# Point mutations in a minibinder against Nitrosomonadales cytochrome c

The starting design is a helical minibinder of 90 residues that rests three of its helices against cytochrome c from Nitrosomonadales.

Target: MKQLITLFLVTTALSFVSATYAAPVQFVDTQEGKPMKIDAALFDTDQSKKFLETGNNPYIGNAEAAARGKKVFQLYSCTQCHGGNAQGQTGPGLVGPNFHYAKNATDKGMFETIWHGTNGGMGAKGKGLMDPTDADNGMTPDEVLKVIAWLRSGAK

Starting design: SEREISHLLKNASDKDIRFAMRERKKVADKFADSKDVRKAFKKEMKAFNDLLDARKKGEPIEVKKAALREVIRQDNKFFKQLRKADDAQQ

Modelled complex:
């Protein structure tokens, strides 16, 4: 009886800890390594909400999302610094396996880098941050996730 | 930011700047039927050329920084017009 109660309490504690880790991810900026908050209302698609909850990019392996990501990469002129195939130019290559910022090997880390910019030559691209004169200008979280999906597909 | 500006001025060559202009042209050409995109592209190319001219003349660092800030300002206006044109095609 006491051993079963102890096992039950350990199982309950593990379940409770698992539920606690299901809370929305905390973003960390690439500029200074500080916590950053992003308006949750900007995560307005089912897939961007899943990313907000898990830190996992649901668009990985999705060819249609990757095709949209390629176009978004062009619309925001990422090619001017990273090249047409994200191979590197003035800015680093984005396909890997070697990344200038090690965190960019994860989808959460690359999202943070694109959103808020770096301590180098890349400014923030996120909606509300990219354009100080127009808060509606900039990439949405959904668009950033699709760009990342394209990059992970090999950027062809 | 001023860190971004200083970094780019230190590390980007004229070849890198001309490459950026060519990549920008490729995107603008995809939306050439939009007068607003063509207008924004023209203003942005002027900003890029003013930066190249400031660098060629050996202008003071603050003049080159101001030219690069203007490139970034025109970038943001261009992105807005590209998004508008892309939304119209959806």
């Amino acid at each position: 009886m006491k051993q079963l109660i102890t096992l039950f309490l350990v199982t309950t504690a593990l379940s409770f800890v698992s539920a606690t880790y299901a809370a929305p991810v905390q973003f960390v900026d690439t500029q200074e390594g500080k916590p950053m908050k992003i308006d949750a209302a900007l995560f307005d698609t089912d897939q961007s909400k899943k990313f907000l909850e898990t830190g996992n990019n649901p668009y990985i392996g999705n060819a249609e999302a990757a095709a949209r990501g390629k176009k978004v990469f062009q619309l925001y002129s990422c090619t001017q610094c990273h090249g047409g195939n994200a191979q590197g130019q003035t800015g680093p290559g984005l396909v890997g396996p070697n990344f200038h910022y090690a965190k960019n090997a994860t989808d959460k880390g690359m999202f943070e880098t694109i959103w808020h910019g770096t301590n180098g030559g890349m400014g923030a691209k996120g909606k509300g941050l990219m354009d100080p004169t127009d808060a509606d200008n900039g990439m949405t979280p959904d668009e950033v996730l699709k760009v990342i999906a394209w990059l992970r597909s090999g950027a062809k | 930011s001023e860190r971004e500006i200083s970094h780019l001025l230190k590390n980007a060559s004229d070849k890198d700047i001309r490459f950026a202009m060519r990549e920008r042209k490729k995107v603008a050409d995809k939306f050439a039927d939009s007068k607003d995109v063509r207008k924004a592209f023209k203003k942005e190319m002027k900003a890029f050329n003013d930066l190249l001219d400031a660098r060629k003349k050996g202008e003071p660092i603050e003049v080159k920084k101001a030219a690069l800030r203007e490139v970034i300002r025109q970038d943001n206006k261009f992105f807005k017009q590209l998004r508008k044109a892309d939304d119209a095609q959806q």

Binder helix 1 lies along the target loop N119–G121, and helix 2 runs from target Q89 and T90 past Q80 to Q74 and L75. Helix 4 reaches from the target loop M130–G138, across L75 and Y76, to R68 and K71.

All structures, and all verdicts on whether binding rises, falls or holds, are computed rather than measured. Each trial makes one mutation in the working design, the best so far, and only improvements are carried forward.

## 1. N76Y

N76, on binder helix 4, touches target D131 and hydrogen-bonds to the M130 backbone, while its own backbone bonds to N137. Tyrosine here is predicted to be harmless. It keeps both bonds and adds packing against target M130 and P132, which apparently brings no net benefit.

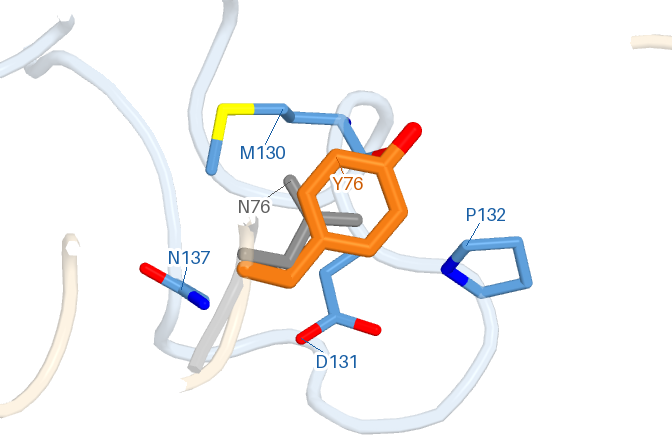
N76Y, with the old side chain in gray, the new one in orange, and target M130, D131, P132 and N137 in blue. The close-ups each come from a single predicted structure, whose polar contacts are dashed; the text goes by what most predictions agree on, which may be fewer bonds.

## 2. E4Q

In helix 1, E4 rests against target G121. Predicted binding is essentially unchanged with glutamine. The amide keeps that contact and adds a hydrogen bond to the G121 backbone, perhaps merely replacing one made with water.

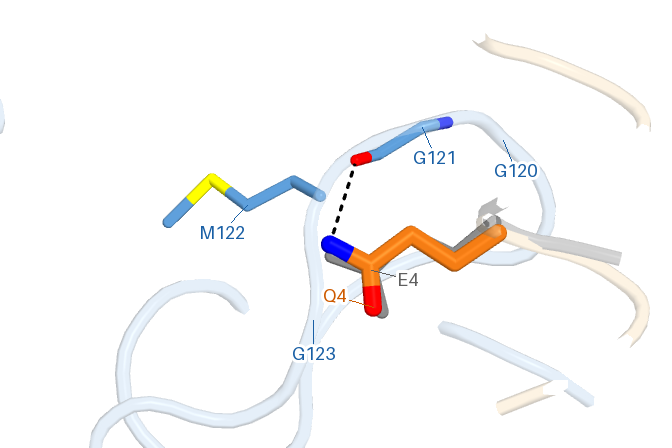
E4Q beside target G120, G121, M122 and G123.

## 3. R83W

R83, on helix 4, forms a salt bridge with target E143 and hydrogen-bonds to target Y76 and the G138 backbone. Tryptophan is predicted to diminish binding severely. The variant cannot be placed reliably on the target, so its contacts are unknown. The rigid indole may fit poorly where a flexible arginine lay.

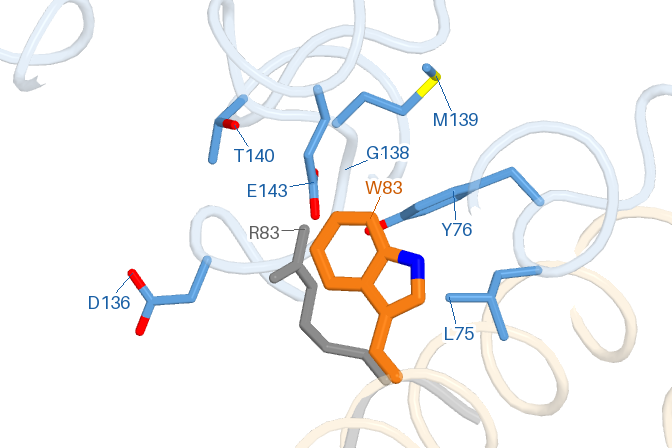
R83W laid onto the working design's pose, near target Y76, G138 and E143.

## 4. N76F

Phenylalanine replaces binder N76, which contacts target M130, D131 and N137. The mutation is predicted to preserve binding. The ring lies against M130 and D131, and the backbone bond to N137 survives. The hydrogen bond to M130 is gone, which suggests that it is dispensable.

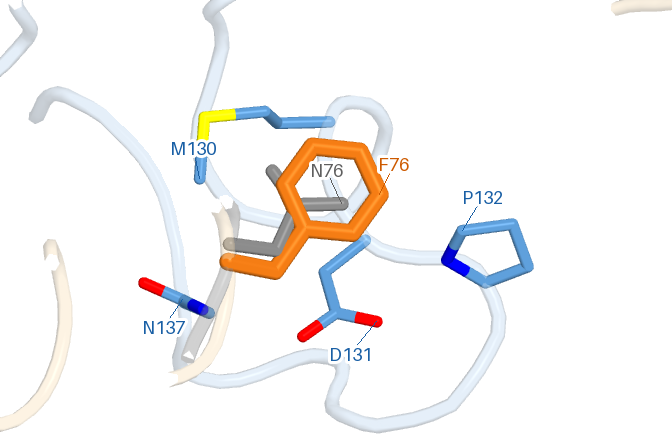
N76F with target M130, D131, P132 and N137.

## 5. R3Q

Near the start of helix 1, R3 leans on target N119. Exchanging it for glutamine is predicted to be harmless. The shorter side chain only grazes target N119 and G120, so the arginine's reach and charge probably contribute little.

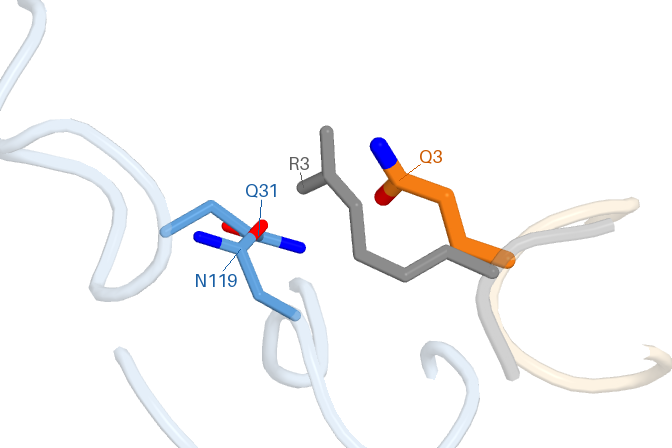
R3Q near target Q31 and N119.

## 6. F19Q

The ring of F19, on helix 2, lies against target Q80 and Q89. Glutamine in its place is predicted to be harmful. It makes no persistent contact with the target. A broad aromatic face probably covers these polar side chains better than a flexible amide that is readily solvated.

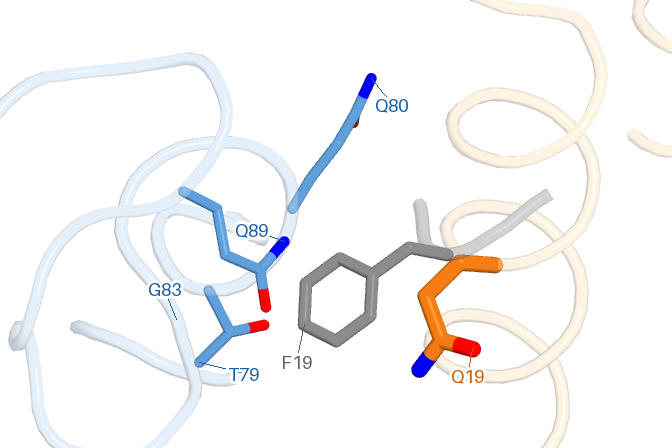
F19Q with target T79, Q80, G83 and Q89.

## 7. R83N

Asparagine replaces binder R83, the partner of target Y76, G138 and E143. Predicted binding drops sharply, and no dependable model of the complex emerges. A short, neutral amide may fail to reach the arginine's partners while leaving polar atoms unsatisfied at the interface.

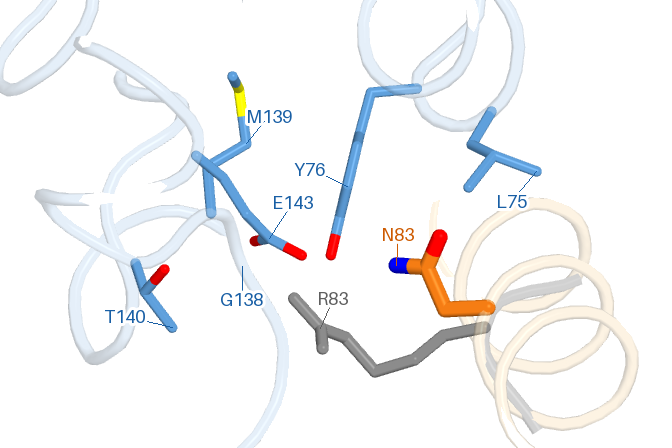
R83N laid onto the working design's pose, near target Y76, G138 and E143.

## 8. V27L

V27, on helix 2, sits against target Q74 and L75. Lengthening it to leucine is predicted to diminish binding. Leucine only brushes target Q74, L75 and S77, and binder D16, F19 and E23 lose their packing against target T90, Q89 and T79, respectively. The larger side chain may prop helix 2 away from the surface.

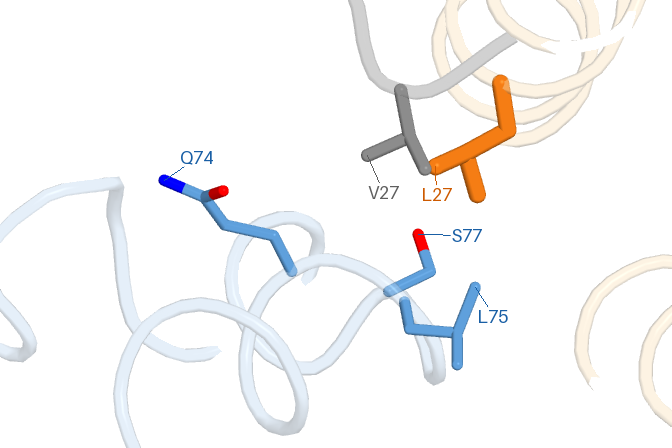
V27L facing target Q74, L75 and S77.

## 9. L8T

On helix 1, L8 touches target G121. Threonine is predicted to leave binding about where it was. It scarcely reaches the glycine, suggesting that this hydrophobic contact bears little load.

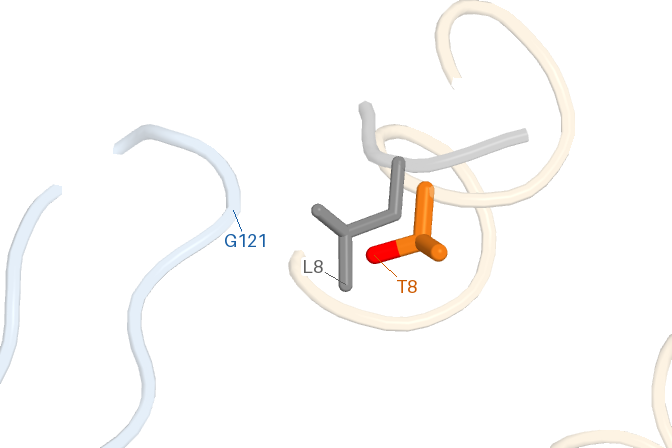
L8T next to target G121.

## 10. K80H

K80, on helix 4, forms a salt bridge with target D134 and lies against N137. The change to histidine is predicted to be harmful. Both contacts become marginal, although binder D16 gains a hydrogen bond to target T90. Histidine, shorter and mostly uncharged at neutral pH, is probably a poor partner for the aspartate.

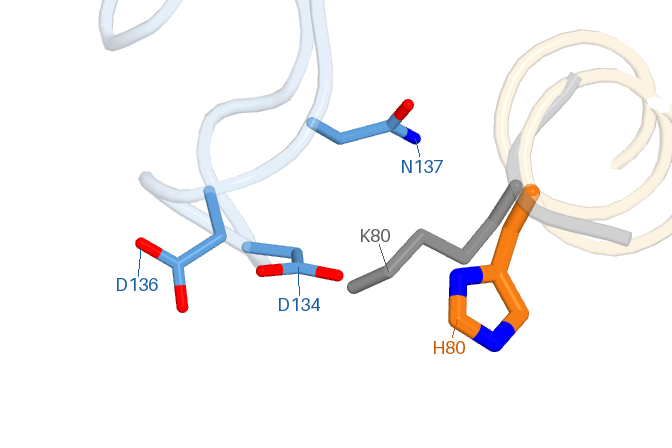
K80H with target D134, D136 and N137.

## 11. R83V

This trial puts valine in place of binder R83, which bonds to target Y76, G138 and E143. The mutation is predicted to be harmless. Valine gives up the polar bonds but packs against target Y76, while binder R24 loses its packing on target S77. A compact nonpolar contact can apparently stand in for the arginine's network, so the lost salt bridge alone cannot explain the tryptophan and asparagine results.

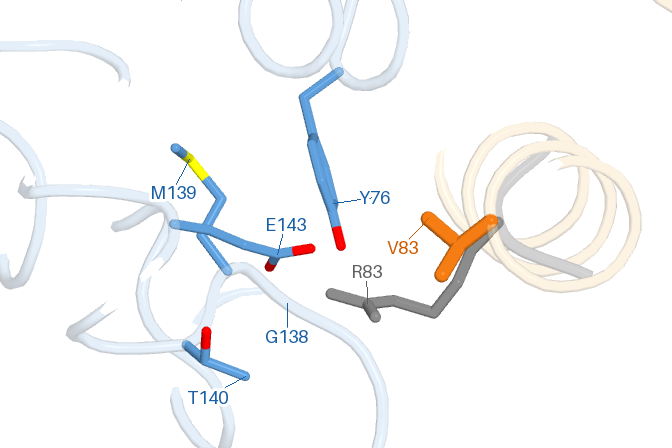
R83V among target Y76, G138, M139, T140 and E143.

## 12. D86Q

Late in helix 4, D86 forms salt bridges with target R68 and K71 and touches L75. Glutamine is predicted to diminish binding. Its only contact is a hydrogen bond to R68. Elsewhere, binder F79 gains packing on target L75, while binder R24 and V27 lose theirs on target S77 and Q74. This basic patch likely prefers a negative charge.

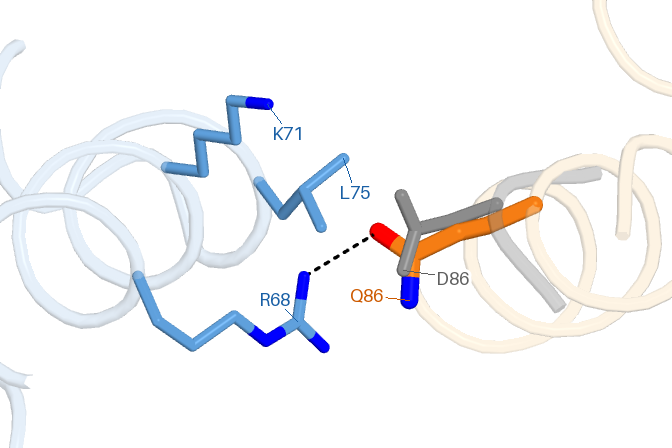
D86Q opposite target R68, K71 and L75.

## 13. Q90R

Q90, the binder's last residue, lies beyond helix 4 and makes only glancing contact with target R68. Arginine is predicted to boost binding, and Q90R joins the working design. The new side chain packs against R68 despite their like charges. Arginines can stack their flat guanidinium groups, and the added contact may outweigh the repulsion.

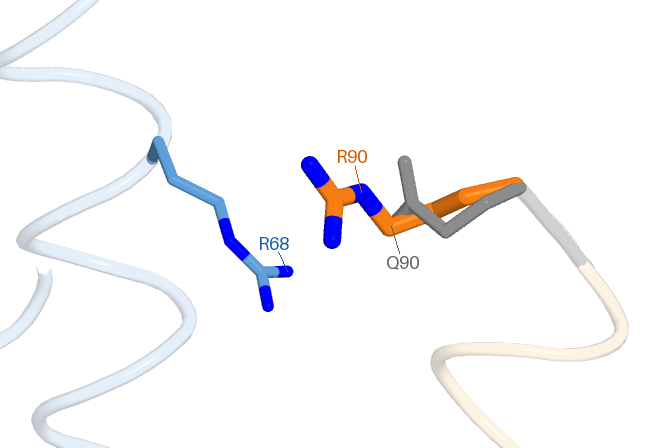
Q90R beside target R68.

## 14. N76I

Isoleucine takes the place of binder N76, next to target M130, D131 and N137. It is predicted to be very harmful. Packing on D131 remains, but the bonds to M130 and N137 disappear. Helix 2 contacts also rearrange: binder E23 and R24 lose hydrogen bonds to target T79 and Q80, and R24 bonds to the target Q74 backbone. Unlike tyrosine and phenylalanine, isoleucine branches next to the main chain, which may obstruct the backbone's approach to N137.

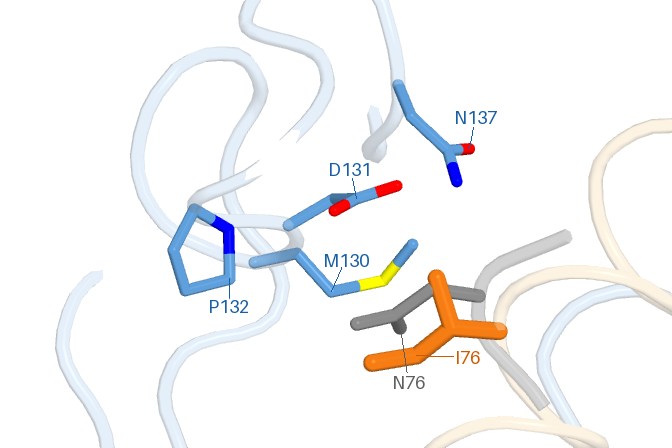
N76I with target M130, D131, P132 and N137.

## 15. R24A

In the working design, R24 on helix 2 touches target S77 and hydrogen-bonds to Q80. Trimming it to alanine is predicted to be helpful, and R24A is carried forward. Alanine packs against target Q80, which gains a hydrogen bond to E44 on binder helix 3. Binder F19 now reaches target G83, though binder E23 loses its bond to target T79. Removing the long side chain may let the binder settle around Q80.

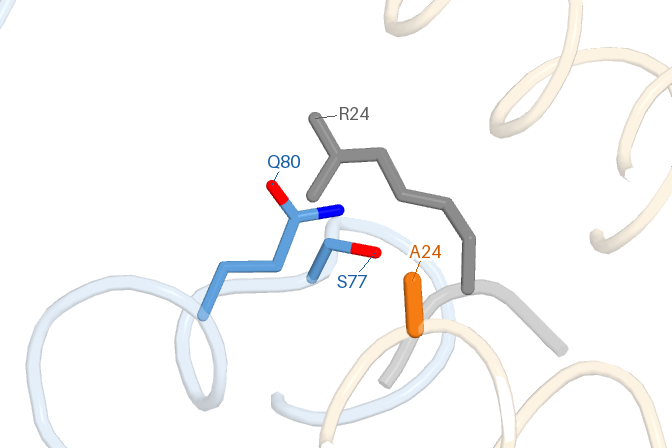
R24A facing target S77 and Q80.

## 16. F78Y

F78, on helix 4, just skims target S77. Adding a hydroxyl to make tyrosine is predicted to have little effect on binding. The contact stays faint, probably because the position is peripheral. Binder R3 loses a hydrogen bond to target Q31, and binder A24 its packing on target Q80, at no evident cost.

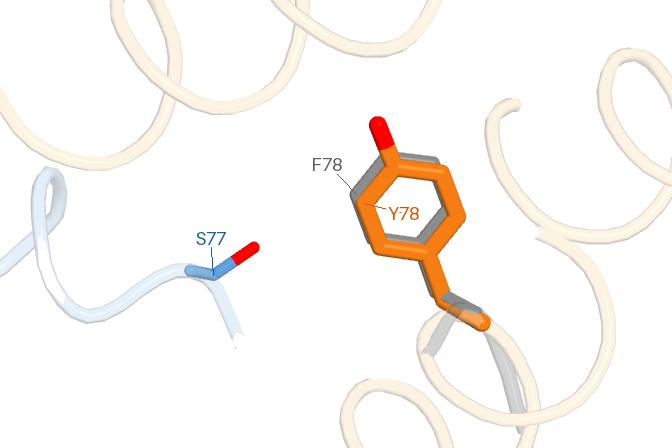
F78Y near target S77.

## 17. N76Y

Tyrosine is now tried alongside R24A+Q90R, where binder N76 touches target D131 and bonds through its backbone to N137. Once again it is predicted to be harmless. It keeps those contacts and adds packing on target M130 and a bond to its backbone. Retaining the N137 bond seems to matter more than enlarging the contact.

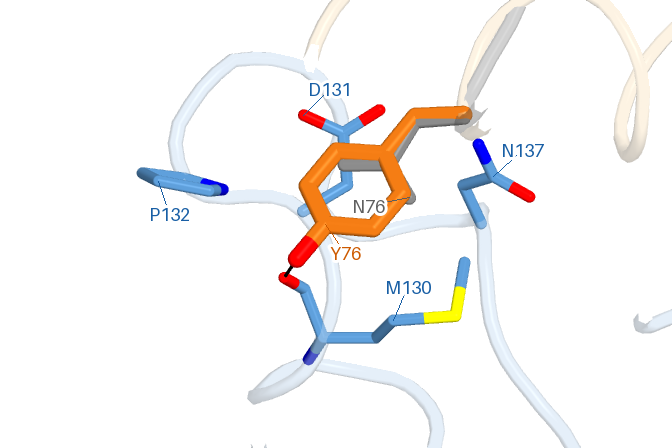
N76Y beside target M130, D131, P132 and N137.

## 18. D75E

On helix 4, D75 hardly reaches target Q80. With glutamate, predicted binding holds steady, so the working design is unchanged. The longer side chain hydrogen-bonds to Q80, but binder A24 loses its packing there, and the two effects may cancel.

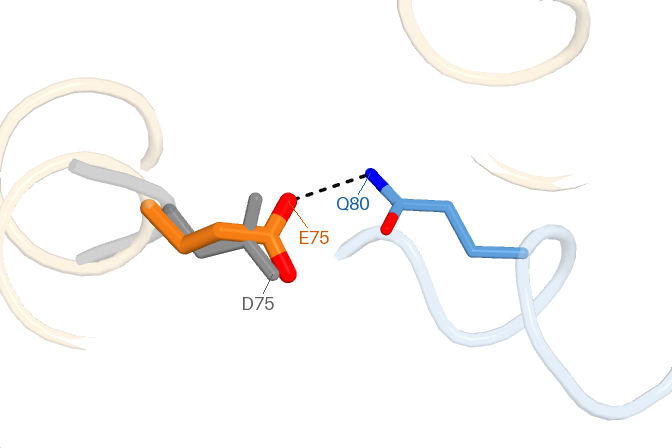
D75E next to target Q80.

## The final design and what the target wants

The best design of the series carries R24A+Q90R and is predicted, with a confidently modelled interface, to bind far better than the starting design.

Final design: SEREISHLLKNASDKDIRFAMREAKKVADKFADSKDVRKAFKKEMKAFNDLLDARKKGEPIEVKKAALREVIRQDNKFFKQLRKADDAQR

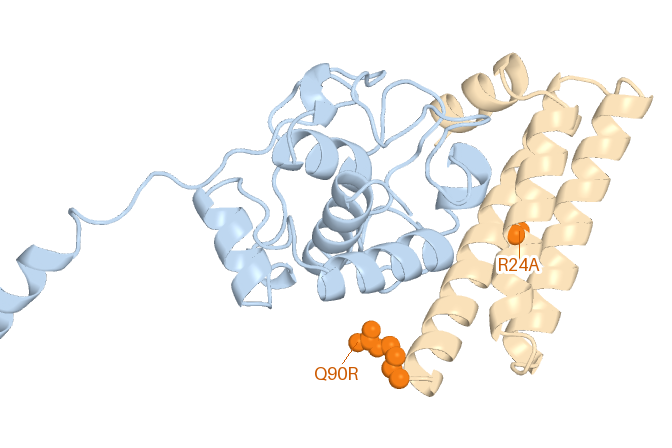
The final complex, with the target in pale blue, the binder in pale orange and the side chains of R24A+Q90R as orange spheres.

The predictions favor an interface carried by binder helices 2 and 4, while helix 1 tolerates the mutations tried at positions 3, 4 and 8. On helix 2 they favor an aromatic ring at 19 against target Q80 and Q89, a small residue at 24 beside Q80, and compact valine at 27 against Q74. Glutamine at 19 and extra bulk at 24 or 27 are disfavored.

On helix 4 they favor complementary charges, with lysine at 80 for target D134 and aspartate at 86 for target R68 and K71, over histidine and glutamine, respectively. Arginine at 90 adds packing on R68. Binder F31, F79 and L82 cover the target's L75–S77 stretch but are untested.

Binder position 76 accepts asparagine, tyrosine or phenylalanine, all of which keep the backbone bond to target N137, and position 83 accepts arginine or valine against target Y76. The predictions argue most strongly against isoleucine at 76 and tryptophan or asparagine at 83. Overall, they reward side chains that fit the available space more than those that simply add a hydrogen bond.